# Binding the helix-and-strand surface of a Patescibacteria cytidine deaminase

The surface covered on this cytidine deaminase, from the Patescibacteria group, ran from its N-terminal helix across neighboring strands to a short helix and loop. The binder was a 68-residue miniprotein with two helices. All structures and effects on binding described here were computed, and none was measured.

Target sequence: MGQERLLKLLSAAVDVRQNAYAPYSNYKVGAAILTEKGKIYTGANNEFATYSETGHAEGNAIAKAISEGEAQDKRTFIKAIAVVHEGAAASGPCGRCRQCIAEHADNALIVVATPKSEITMVTSLVSLFPYAFTPRDLGIK

Starting binder: DLLDEFFIGFMRRLRRIERRYRREIRRFRREGSPRLSPEERRRYERRAERRYRREKRSMVREFQDFLQ

Folding the sequences together gives this model.
């Protein structure tokens, strides 16, 4: 049951990576989030000629979930996230993406894998970003 | 529910590994540091970091086992 859901999450991130728009770097990233309610949302990175506007796969997946209403009942709806990219060394979400995940997660499982589904990192949001500033720090639940 | 059980246990273990690492580094810096040379300090920190990385790799294997 649960292992099947995690396999689907990983597979979704692998599949969506193929849709990345990365003509400038040729570096394709796919991400999939699993919500507390069991839904899966995906995103791929999208580059612009102006690099500062490049969308990250993780953020795009979160934006998709929000557009589908996932934040309406509970701000912290993210249970797990899979990130897929070609990397010789394991690397988790960048600092900005960690902050975006922290906005919507109490503590999320983070899985990083290659496009061939080889897992390179399994960690948690709190382990990667122990001092995240969140709405809870402002008194917002 | 099986995902919830795995999740709770796995995340608890991750927290334990992180807390141990932080305590080791903090102890070195607060309670024992006046007695250590900068070189001894770096050596101690490198040992703690190597153990931490080994434990994290073990967590990857545990996750892979869960998926099999």
């Amino acid at each position: 049951m649960g292992q099947e859901r995690l396999l689907k999450l990983l597979s979704a991130a692998v599949d969506v990576r193929q849709n990345a728009y990365a003509p400038y770097s040729n570096y394709k990233v796919g991400a999939a989030i699993l919500t507390e309610k069991g839904k899966i949302y995906t995103g791929a990175n999208n580059e612009f000629a102006t690099y500062s506007e490049t969308g990250h796969a993780e953020g795009n997946a979160i934006a998709k979930a929000i557009s589908e209403g996932e934040a309406q009942d509970k701000r912290t709806f993210i249970k797990a996230i899979a990130v897929v990219h070609e990397g010789a060394a394991a690397s988790g979400p960048c600092g900005r993406c960690r902050q975006c995940i922290a906005e919507h997660a109490d503590n999320a499982l983070i899985v990083v894998a290659t496009p061939k589904s080889e897992i390179t990192m399994v960690t948690s949001l709190v382990s990667l970003f122990p001092y995240a500033f969140t709405p809870r720090d402002l008194g917002i639940k | 529910d099986l995902l919830d059980e795995f999740f709770i246990g796995f995340m608890r273990r991750l927290r334990r590994i992180e807390r141990r690492y932080r305590r080791e580094i903090r102890r070195f810096r607060r309670e024992g540091s006046p007695r250590l040379s900068p070189e001894e300090r770096r050596r101690y920190e490198r040992r703690a970091e190597r153990r931490y990385r080994r434990e994290k790799r073990s967590m990857v294997r545990e996750f892979q086992d869960f998926l099999q």

Each trial changed binder residues in the template, meaning the best design so far. The first template was the starting binder, which could not be placed reliably on the target.

## Trial 1

Helix 1 received leucine in place of Phe6, methionine in place of Phe10 and isoleucine in place of Glu18. The predicted effect was negative. Aromatic surface and a charge were removed, but with neither design reliably docked, contacts could not explain the result.

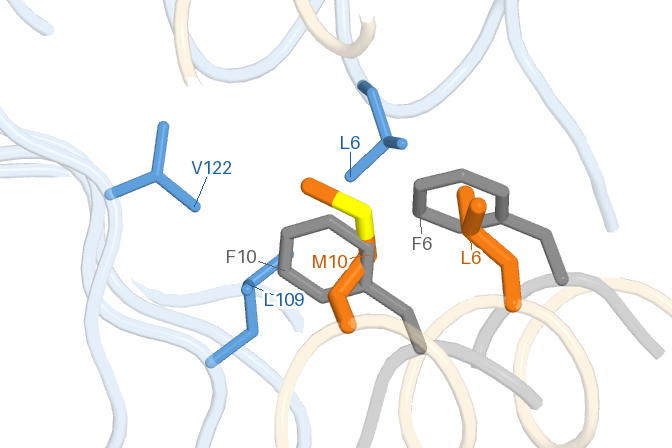
Leucine at 6 and methionine at 10 near target Leu6, Leu109 and Val122, with old side chains gray, new ones orange and target residues blue. Here and below, any dashes link polar atoms that lie close in one sampled model; the description keeps to bonds found in a majority of the models.

## Trial 2

With isoleucine in place of Met11 and lysine in place of Arg22 in helix 1, plus phenylalanine in place of Leu67 in helix 2, predicted affinity was lower. Each change kept the residue's general character while altering its shape. The binder's placement remained uncertain.

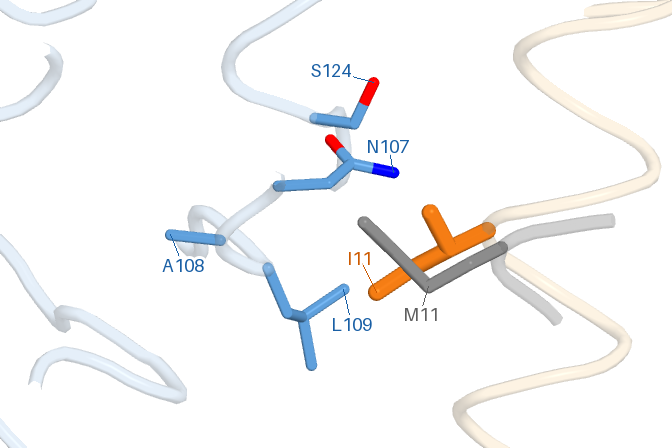
Isoleucine in place of Met11, with target Asn107, Ala108, Leu109 and Ser124.

## Trial 3

Serine in place of Asp4 and aspartate in place of Glu18, both in helix 1, left predicted affinity about the same. Removing one acid and shortening another produced no dependable binding mode, so the template stayed.

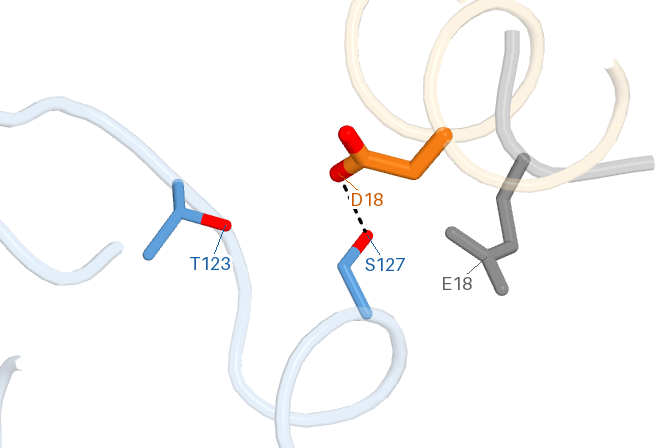
Aspartate in place of Glu18, with target Thr123 and Ser127.

## Trial 4

Histidine in place of Met11 and isoleucine in place of Phe63 were predicted to impair binding. One helix gained polarity and the other lost a ring, but there was no trustworthy interface from which to judge either change.

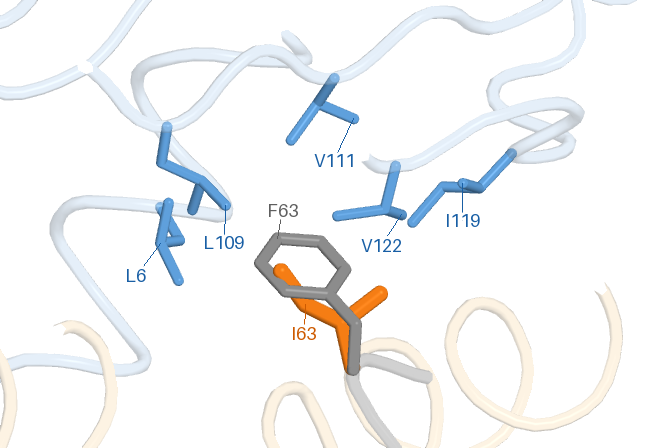
Isoleucine in place of Phe63, with target Leu6, Leu109, Val111, Ile119 and Val122.

## Trial 5

Lysine in place of Leu3 and glutamine in place of Leu67 were predicted to destabilize the complex. Both ends of the binder lost a nonpolar side chain. That may have removed surface suited to burial, although no reliable contacts were available to confirm it.

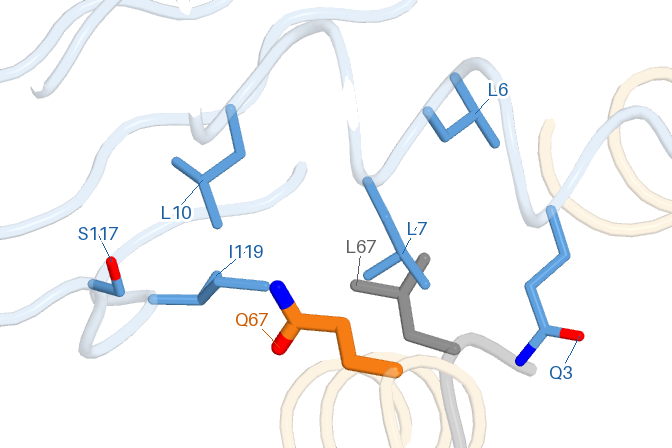
Glutamine in place of Leu67, with target Gln3, Leu6, Leu7 and Ile119.

## Trial 6

For methionine in place of Leu14 in helix 1 and lysine in place of Phe66 in helix 2, the predicted effect was negative. Both new side chains were more flexible, and one was charged. Docking remained unresolved, leaving the cause open.

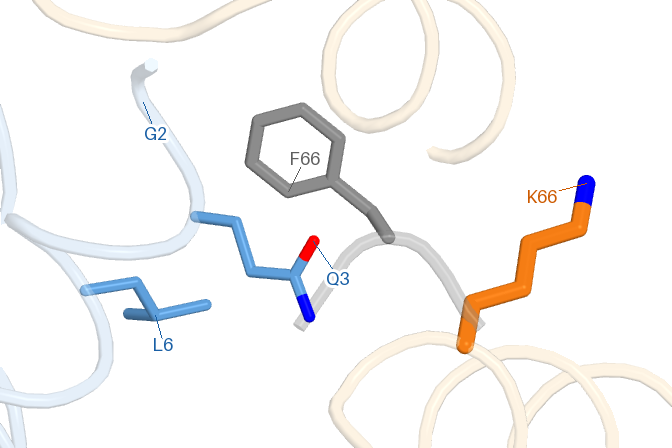
Lysine in place of Phe66, with target Gly2, Gln3 and Leu6.

## Trial 7

Glycine in place of Arg15, tyrosine in place of Arg19 and tyrosine in place of Phe66 were predicted to improve binding, and this design became the template.

The binder now had a credible position. Tyr66, late in helix 2, lay against target Gln3 and hydrogen bonded with it, including to its backbone. In helix 1, Gly15 only grazed target Ser127, and Tyr19 made no lasting contact. Tyrosine offers both a packing ring and a hydroxyl, which plausibly suited this helix end, but removing the arginines could also have helped.

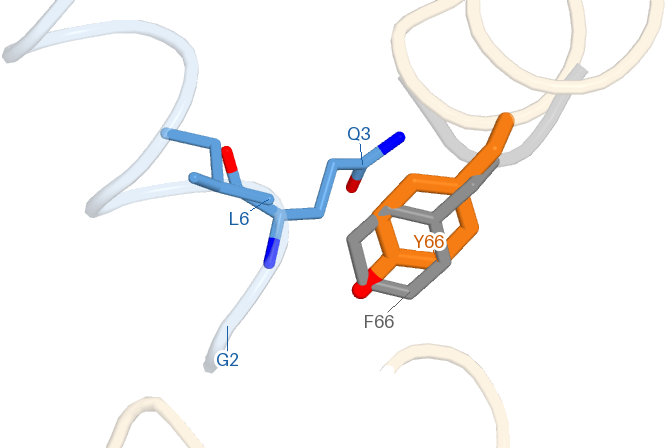
Tyrosine in place of Phe66, with target Gly2, Gln3 and Leu6.

## Trial 8

Predicted affinity was far lower with glutamate in place of Asp4, isoleucine in place of Gly15 and tryptophan in place of Phe63.

In the template, Phe63 sat among target Leu6, Leu109, Val111, Ile119 and Val122, while Asp4 and Gly15 just brushed target Gly2 and Ser127. The variant lost its defined placement. Tryptophan may have overfilled the hydrophobic patch, or isoleucine may have needed room that glycine had left free.

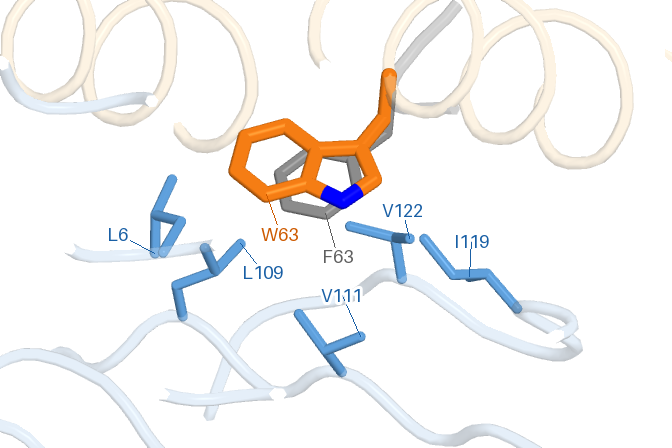
Tryptophan in place of Phe63, overlaid on the earlier pose, with target Leu6, Leu109, Val111, Ile119 and Val122.

## Trial 9

Threonine in place of Lys56 and serine in place of Tyr66, both in helix 2, were predicted to destabilize the complex severely.

Lys56 had only skimmed target Val122 and Thr123, whereas Tyr66 had packed and hydrogen bonded at target Gln3. The variant could not be docked reliably. Serine kept a hydroxyl but lacked the ring and its reach, a likely cost, though threonine is also a poorer helix former than lysine.

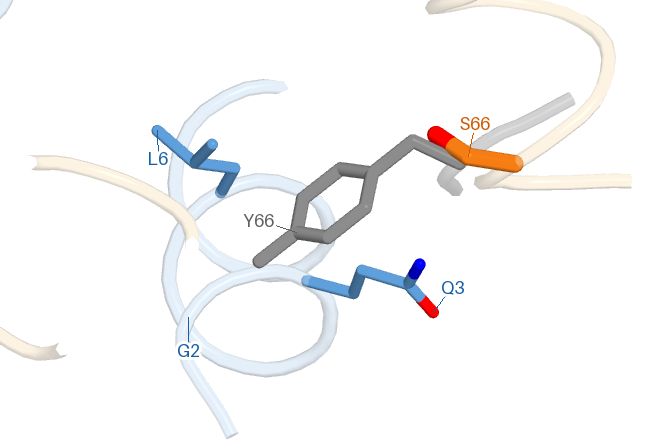
Serine in place of Tyr66, with target Gly2, Gln3 and Leu6.

## Trial 10

The combination of aspartate in place of Leu2, alanine in place of Glu18 and leucine in place of Tyr66 was predicted to impair binding.

The old residues had rested on target Leu34, Ser127 and Gln3, respectively, and no dependable arrangement survived. Leucine's side chain cannot hydrogen bond, which fitted a preference for tyrosine at 66, but the other changes could have contributed.

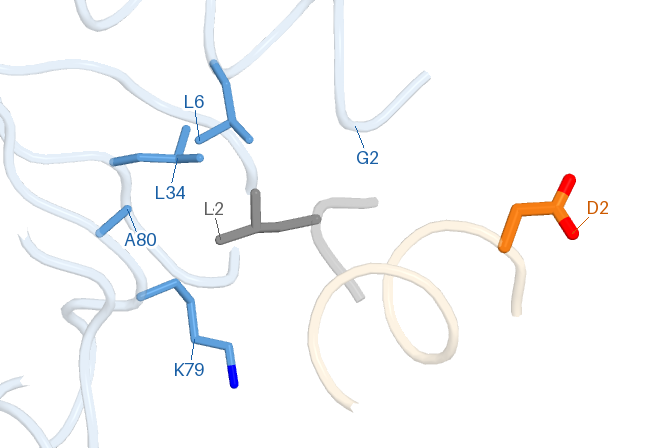
Aspartate in place of Leu2, overlaid on the earlier pose, with target Gly2, Leu6, Leu34 and Lys79.

## Trial 11

With alanine in place of Leu3, aspartate in place of Phe7 and glutamine in place of Phe63, the predicted effect was strongly negative.

Leu3 had leaned on target Lys79, Phe7 on target Leu109, and Phe63 on the patch around target Val111. The variant's placement became uncertain. Burying polar groups against aliphatic side chains costs their hydration with little in return, which probably contributed here.

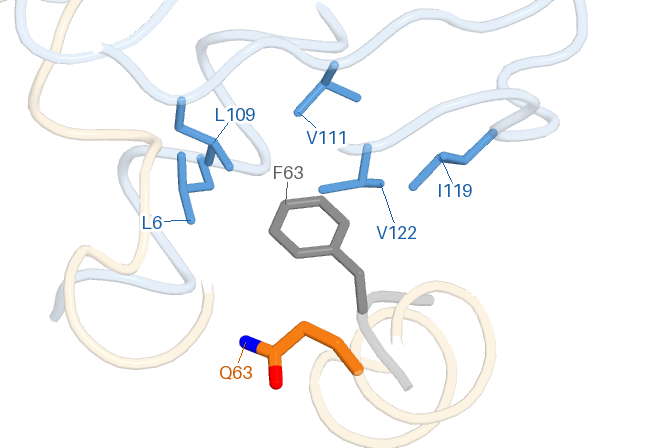
Glutamine in place of Phe63, overlaid on the earlier pose, with target Leu6, Leu109, Val111, Ile119 and Val122.

## Trial 12

Glutamate in place of Gln64 and methionine in place of Leu67, near the end of helix 2, gave lower predicted affinity.

Gln64 had contacted target Ile119, and Leu67 had met target Leu7. The variant had no reliable binding mode. Added charge or a more flexible hydrophobic side chain might have been responsible, but the trial could not separate them.

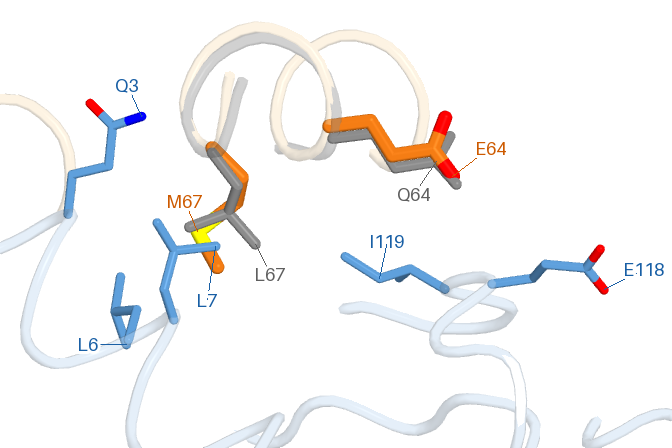
Glutamate at 64 and methionine at 67, with target Gln3, Leu6, Leu7, Glu118 and Ile119.

## Trial 13

Lysine in place of Arg13, isoleucine in place of Val60 and leucine in place of Phe63 were predicted to stabilize the complex. All were carried forward.

Position 13 stayed off the interface. Ile60 kept valine's contacts with target Ile119 and Met121 and also reached target Val122. Leu63 covered less than phenylalanine had, mainly target Val111 and Ile119. Elsewhere, binder Lys56 gained a hydrogen bond to the backbone of target Val122, and Gln64 to those of target Ser117 and Ile119, while binder Leu2 left target Leu34. Redistributing bulk may have seated helix 2 better against the strand.

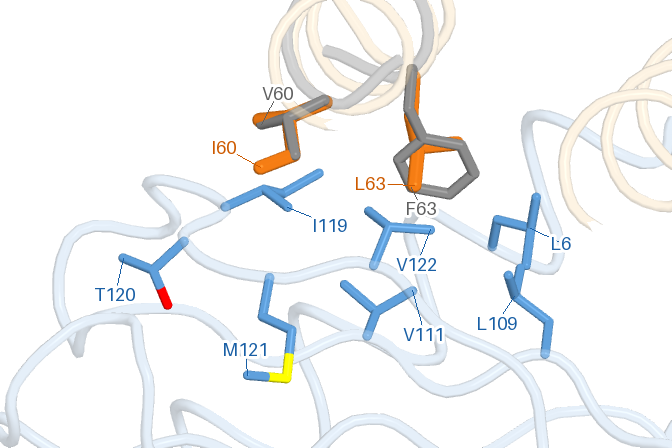
Isoleucine at 60 and leucine at 63, with target Val111, Ile119, Met121 and Val122.

## Trial 14

Phenylalanine in place of Leu14 and glutamate in place of Arg22, both in helix 1, were predicted to impair binding greatly.

Leu14 had nestled against target Thr123 and Ser124. Arg22 had hydrogen bonded to the backbone of target Ser127 and touched target Pro130. The variant no longer docked convincingly. The ring may have fitted poorly, and glutamate would be an unfavorable neighbor for backbone carbonyls.

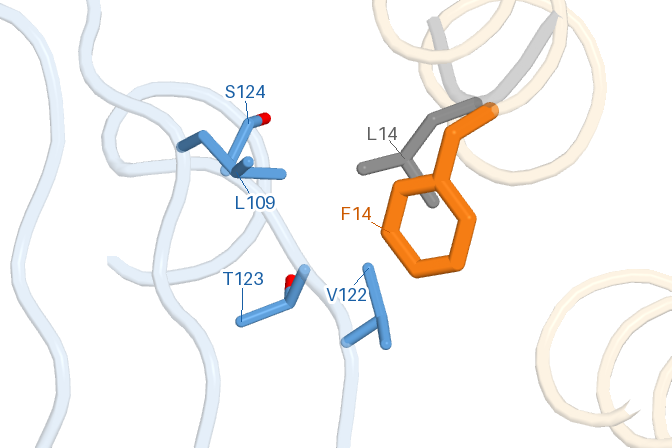
Phenylalanine in place of Leu14, with target Leu109, Val122, Thr123 and Ser124.

## Trial 15

Predicted affinity was higher with glutamate in place of Leu2 and leucine in place of Phe7, giving a new template.

Leu2 had been lying against target Lys37 and Gly38, whereas Glu2 hydrogen bonded to the backbone of target Gly2. Binder Leu7 retained the contact with target Leu109 and added target Lys79. Binder Asp1 formed a salt bridge with target Arg5, and Leu3 moved from target Lys79 to target Leu6. The start of helix 1 seemed to have found a better fit, despite binder Asp4 approaching the like-charged target Glu36 and Gln64 losing its hydrogen bonds.

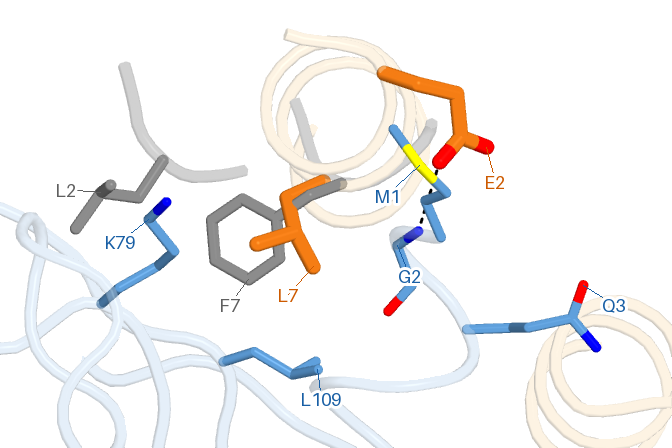
Glutamate at 2 and leucine at 7, with the old binder overlaid on the new pose, near target Gly2, Lys79 and Leu109.

## Trial 16

Glutamate in place of Asp1, proline in place of Leu3 and isoleucine in place of Leu14 were predicted to destabilize the complex.

Glu1 preserved the salt bridge to target Arg5, but Pro3 gave up leucine's packing against target Gly2, Arg5 and Leu6. Ile14 held target Thr123 and lost target Val122. Binder Asp4 also lost a salt bridge with target Lys79. These losses probably outweighed the new contacts that binder Asp4 and Leu7 made with the target's first helix.

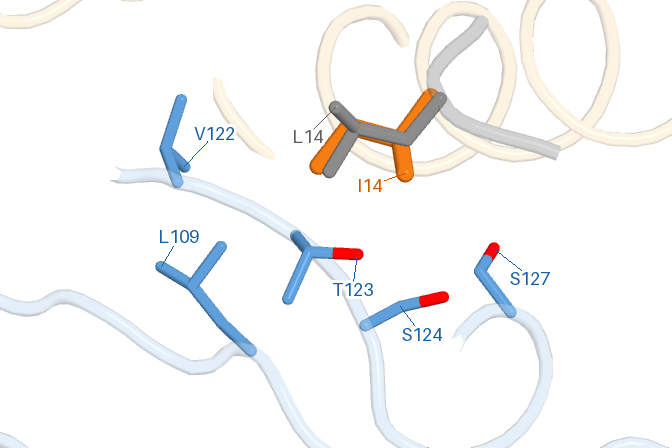
Isoleucine in place of Leu14, with target Leu109, Val122, Thr123 and Ser124.

## Trial 17

For proline in place of Ser33 and glutamate in place of Gln64, the predicted effect was neutral, and the template stayed.

Position 33 remained away from the target, and either residue at 64 only brushed target Ile119. Binder Ile60 picked up target Thr120 without evident benefit. Glutamate at 64 thus seemed tolerable here, hinting that methionine mattered in trial 12, although that template was different.

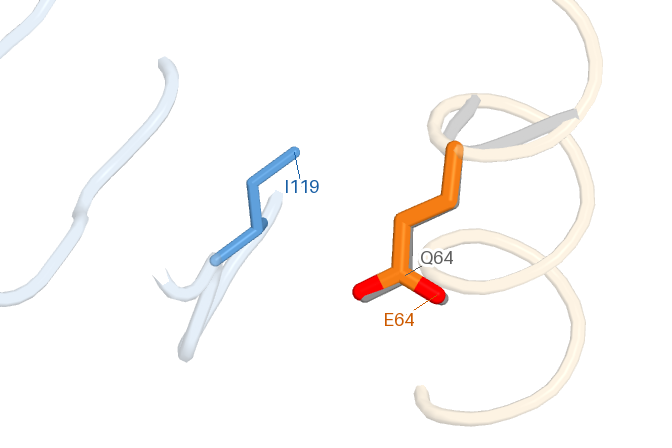
Glutamate in place of Gln64, with target Ile119.

## Trial 18

Isoleucine in place of Arg22 and leucine in place of Lys56 were predicted to improve binding, and both were kept.

In helix 1, Ile22 traded arginine's backbone hydrogen bond and contact with target Pro130 for packing on target Val126 and Ser127. In helix 2, Leu56 gave up the hydrogen bond to target Val122 and settled against target Met121. Binder Glu18 shifted from target Ser127 to hydrogen bond with target Thr123 and the backbone of target Ser124. Nonpolar cover for the valine and methionine, together with these new bonds, plausibly repaid the losses.

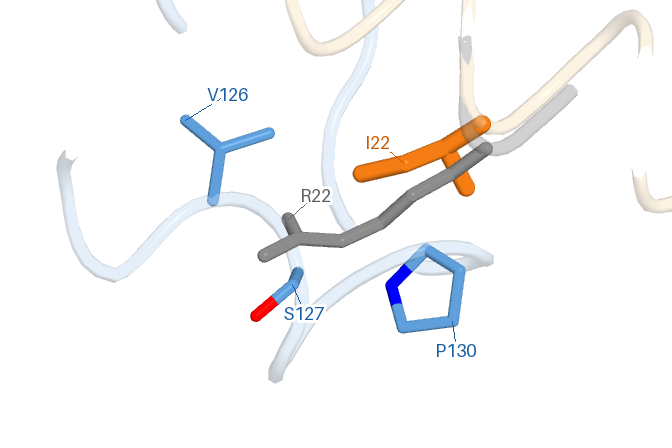
Isoleucine in place of Arg22, with the old binder overlaid on the new pose, near target Val126, Ser127 and Pro130.

## Trial 19

Isoleucine in place of Phe28, proline in place of Ser33 and arginine in place of Pro34 left predicted affinity essentially unchanged, so they were not kept.

None of these positions contacted the target steadily, before or after. Elsewhere, binder Tyr19 reached target Leu138, while binder Gln68 lost its backbone hydrogen bond to target Gln3.

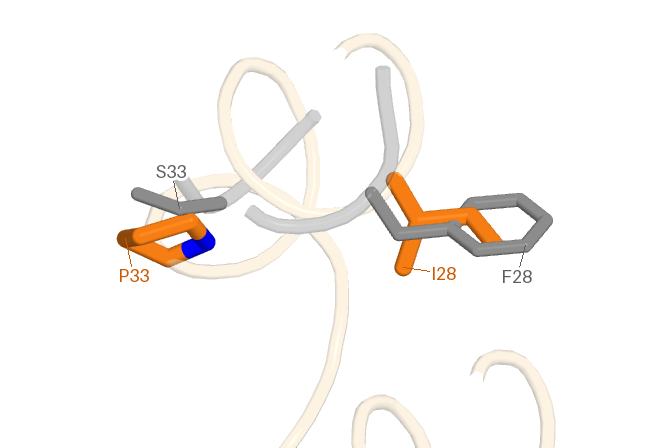
Isoleucine at 28 and proline at 33, with no target residue near enough to be drawn.

## What the predictions favor on this target

The best design came from trial 18 and combined the changes of trials 7, 13, 15 and 18. Its predicted affinity was far higher than that of the start, and its interface was modelled with confidence.

Final binder: DELDEFLIGFMRKLGRIEYRYIREIRRFRREGSPRLSPEERRRYERRAERRYRRELRSMIRELQDYLQ

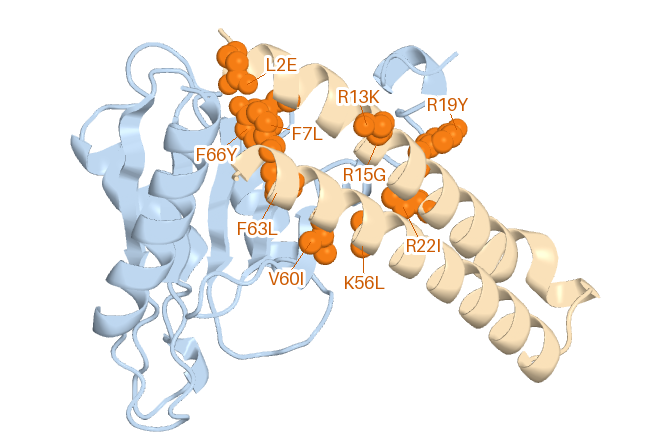
The final complex, with the target pale blue, the binder pale orange and side chains that differ from the start as orange spheres.

Because changes always came in groups, the individual preferences below are inferences.

The predictions favored medium-sized aliphatic side chains over the target's strands: binder Leu56, Ile60 and Leu63 covered target Val111 and Ile119 through Val122. From helix 1, Leu7, Phe10 and Met11 converged on target Leu109, Leu14 met target Val122 and Thr123, and Ile22 covered target Val126. The target's N-terminal helix suited leucines at binder positions 3 and 67, and a tyrosine at 66 that both packed and hydrogen bonded at target Gln3.

Acids were favored where they had partners: binder Asp1 with target Arg5, Glu2 with the backbone of target Gly2, Asp4 with target Lys79, and Glu18 with target Thr123 and Ser124.

The predictions argued against polar side chains at binder positions 7 and 63, larger rings at 14 and 63, glutamate at 22, and replacing Leu3, Tyr66 or Leu67. Changes at 28, 33 and 34, away from the interface, offered no predicted gain.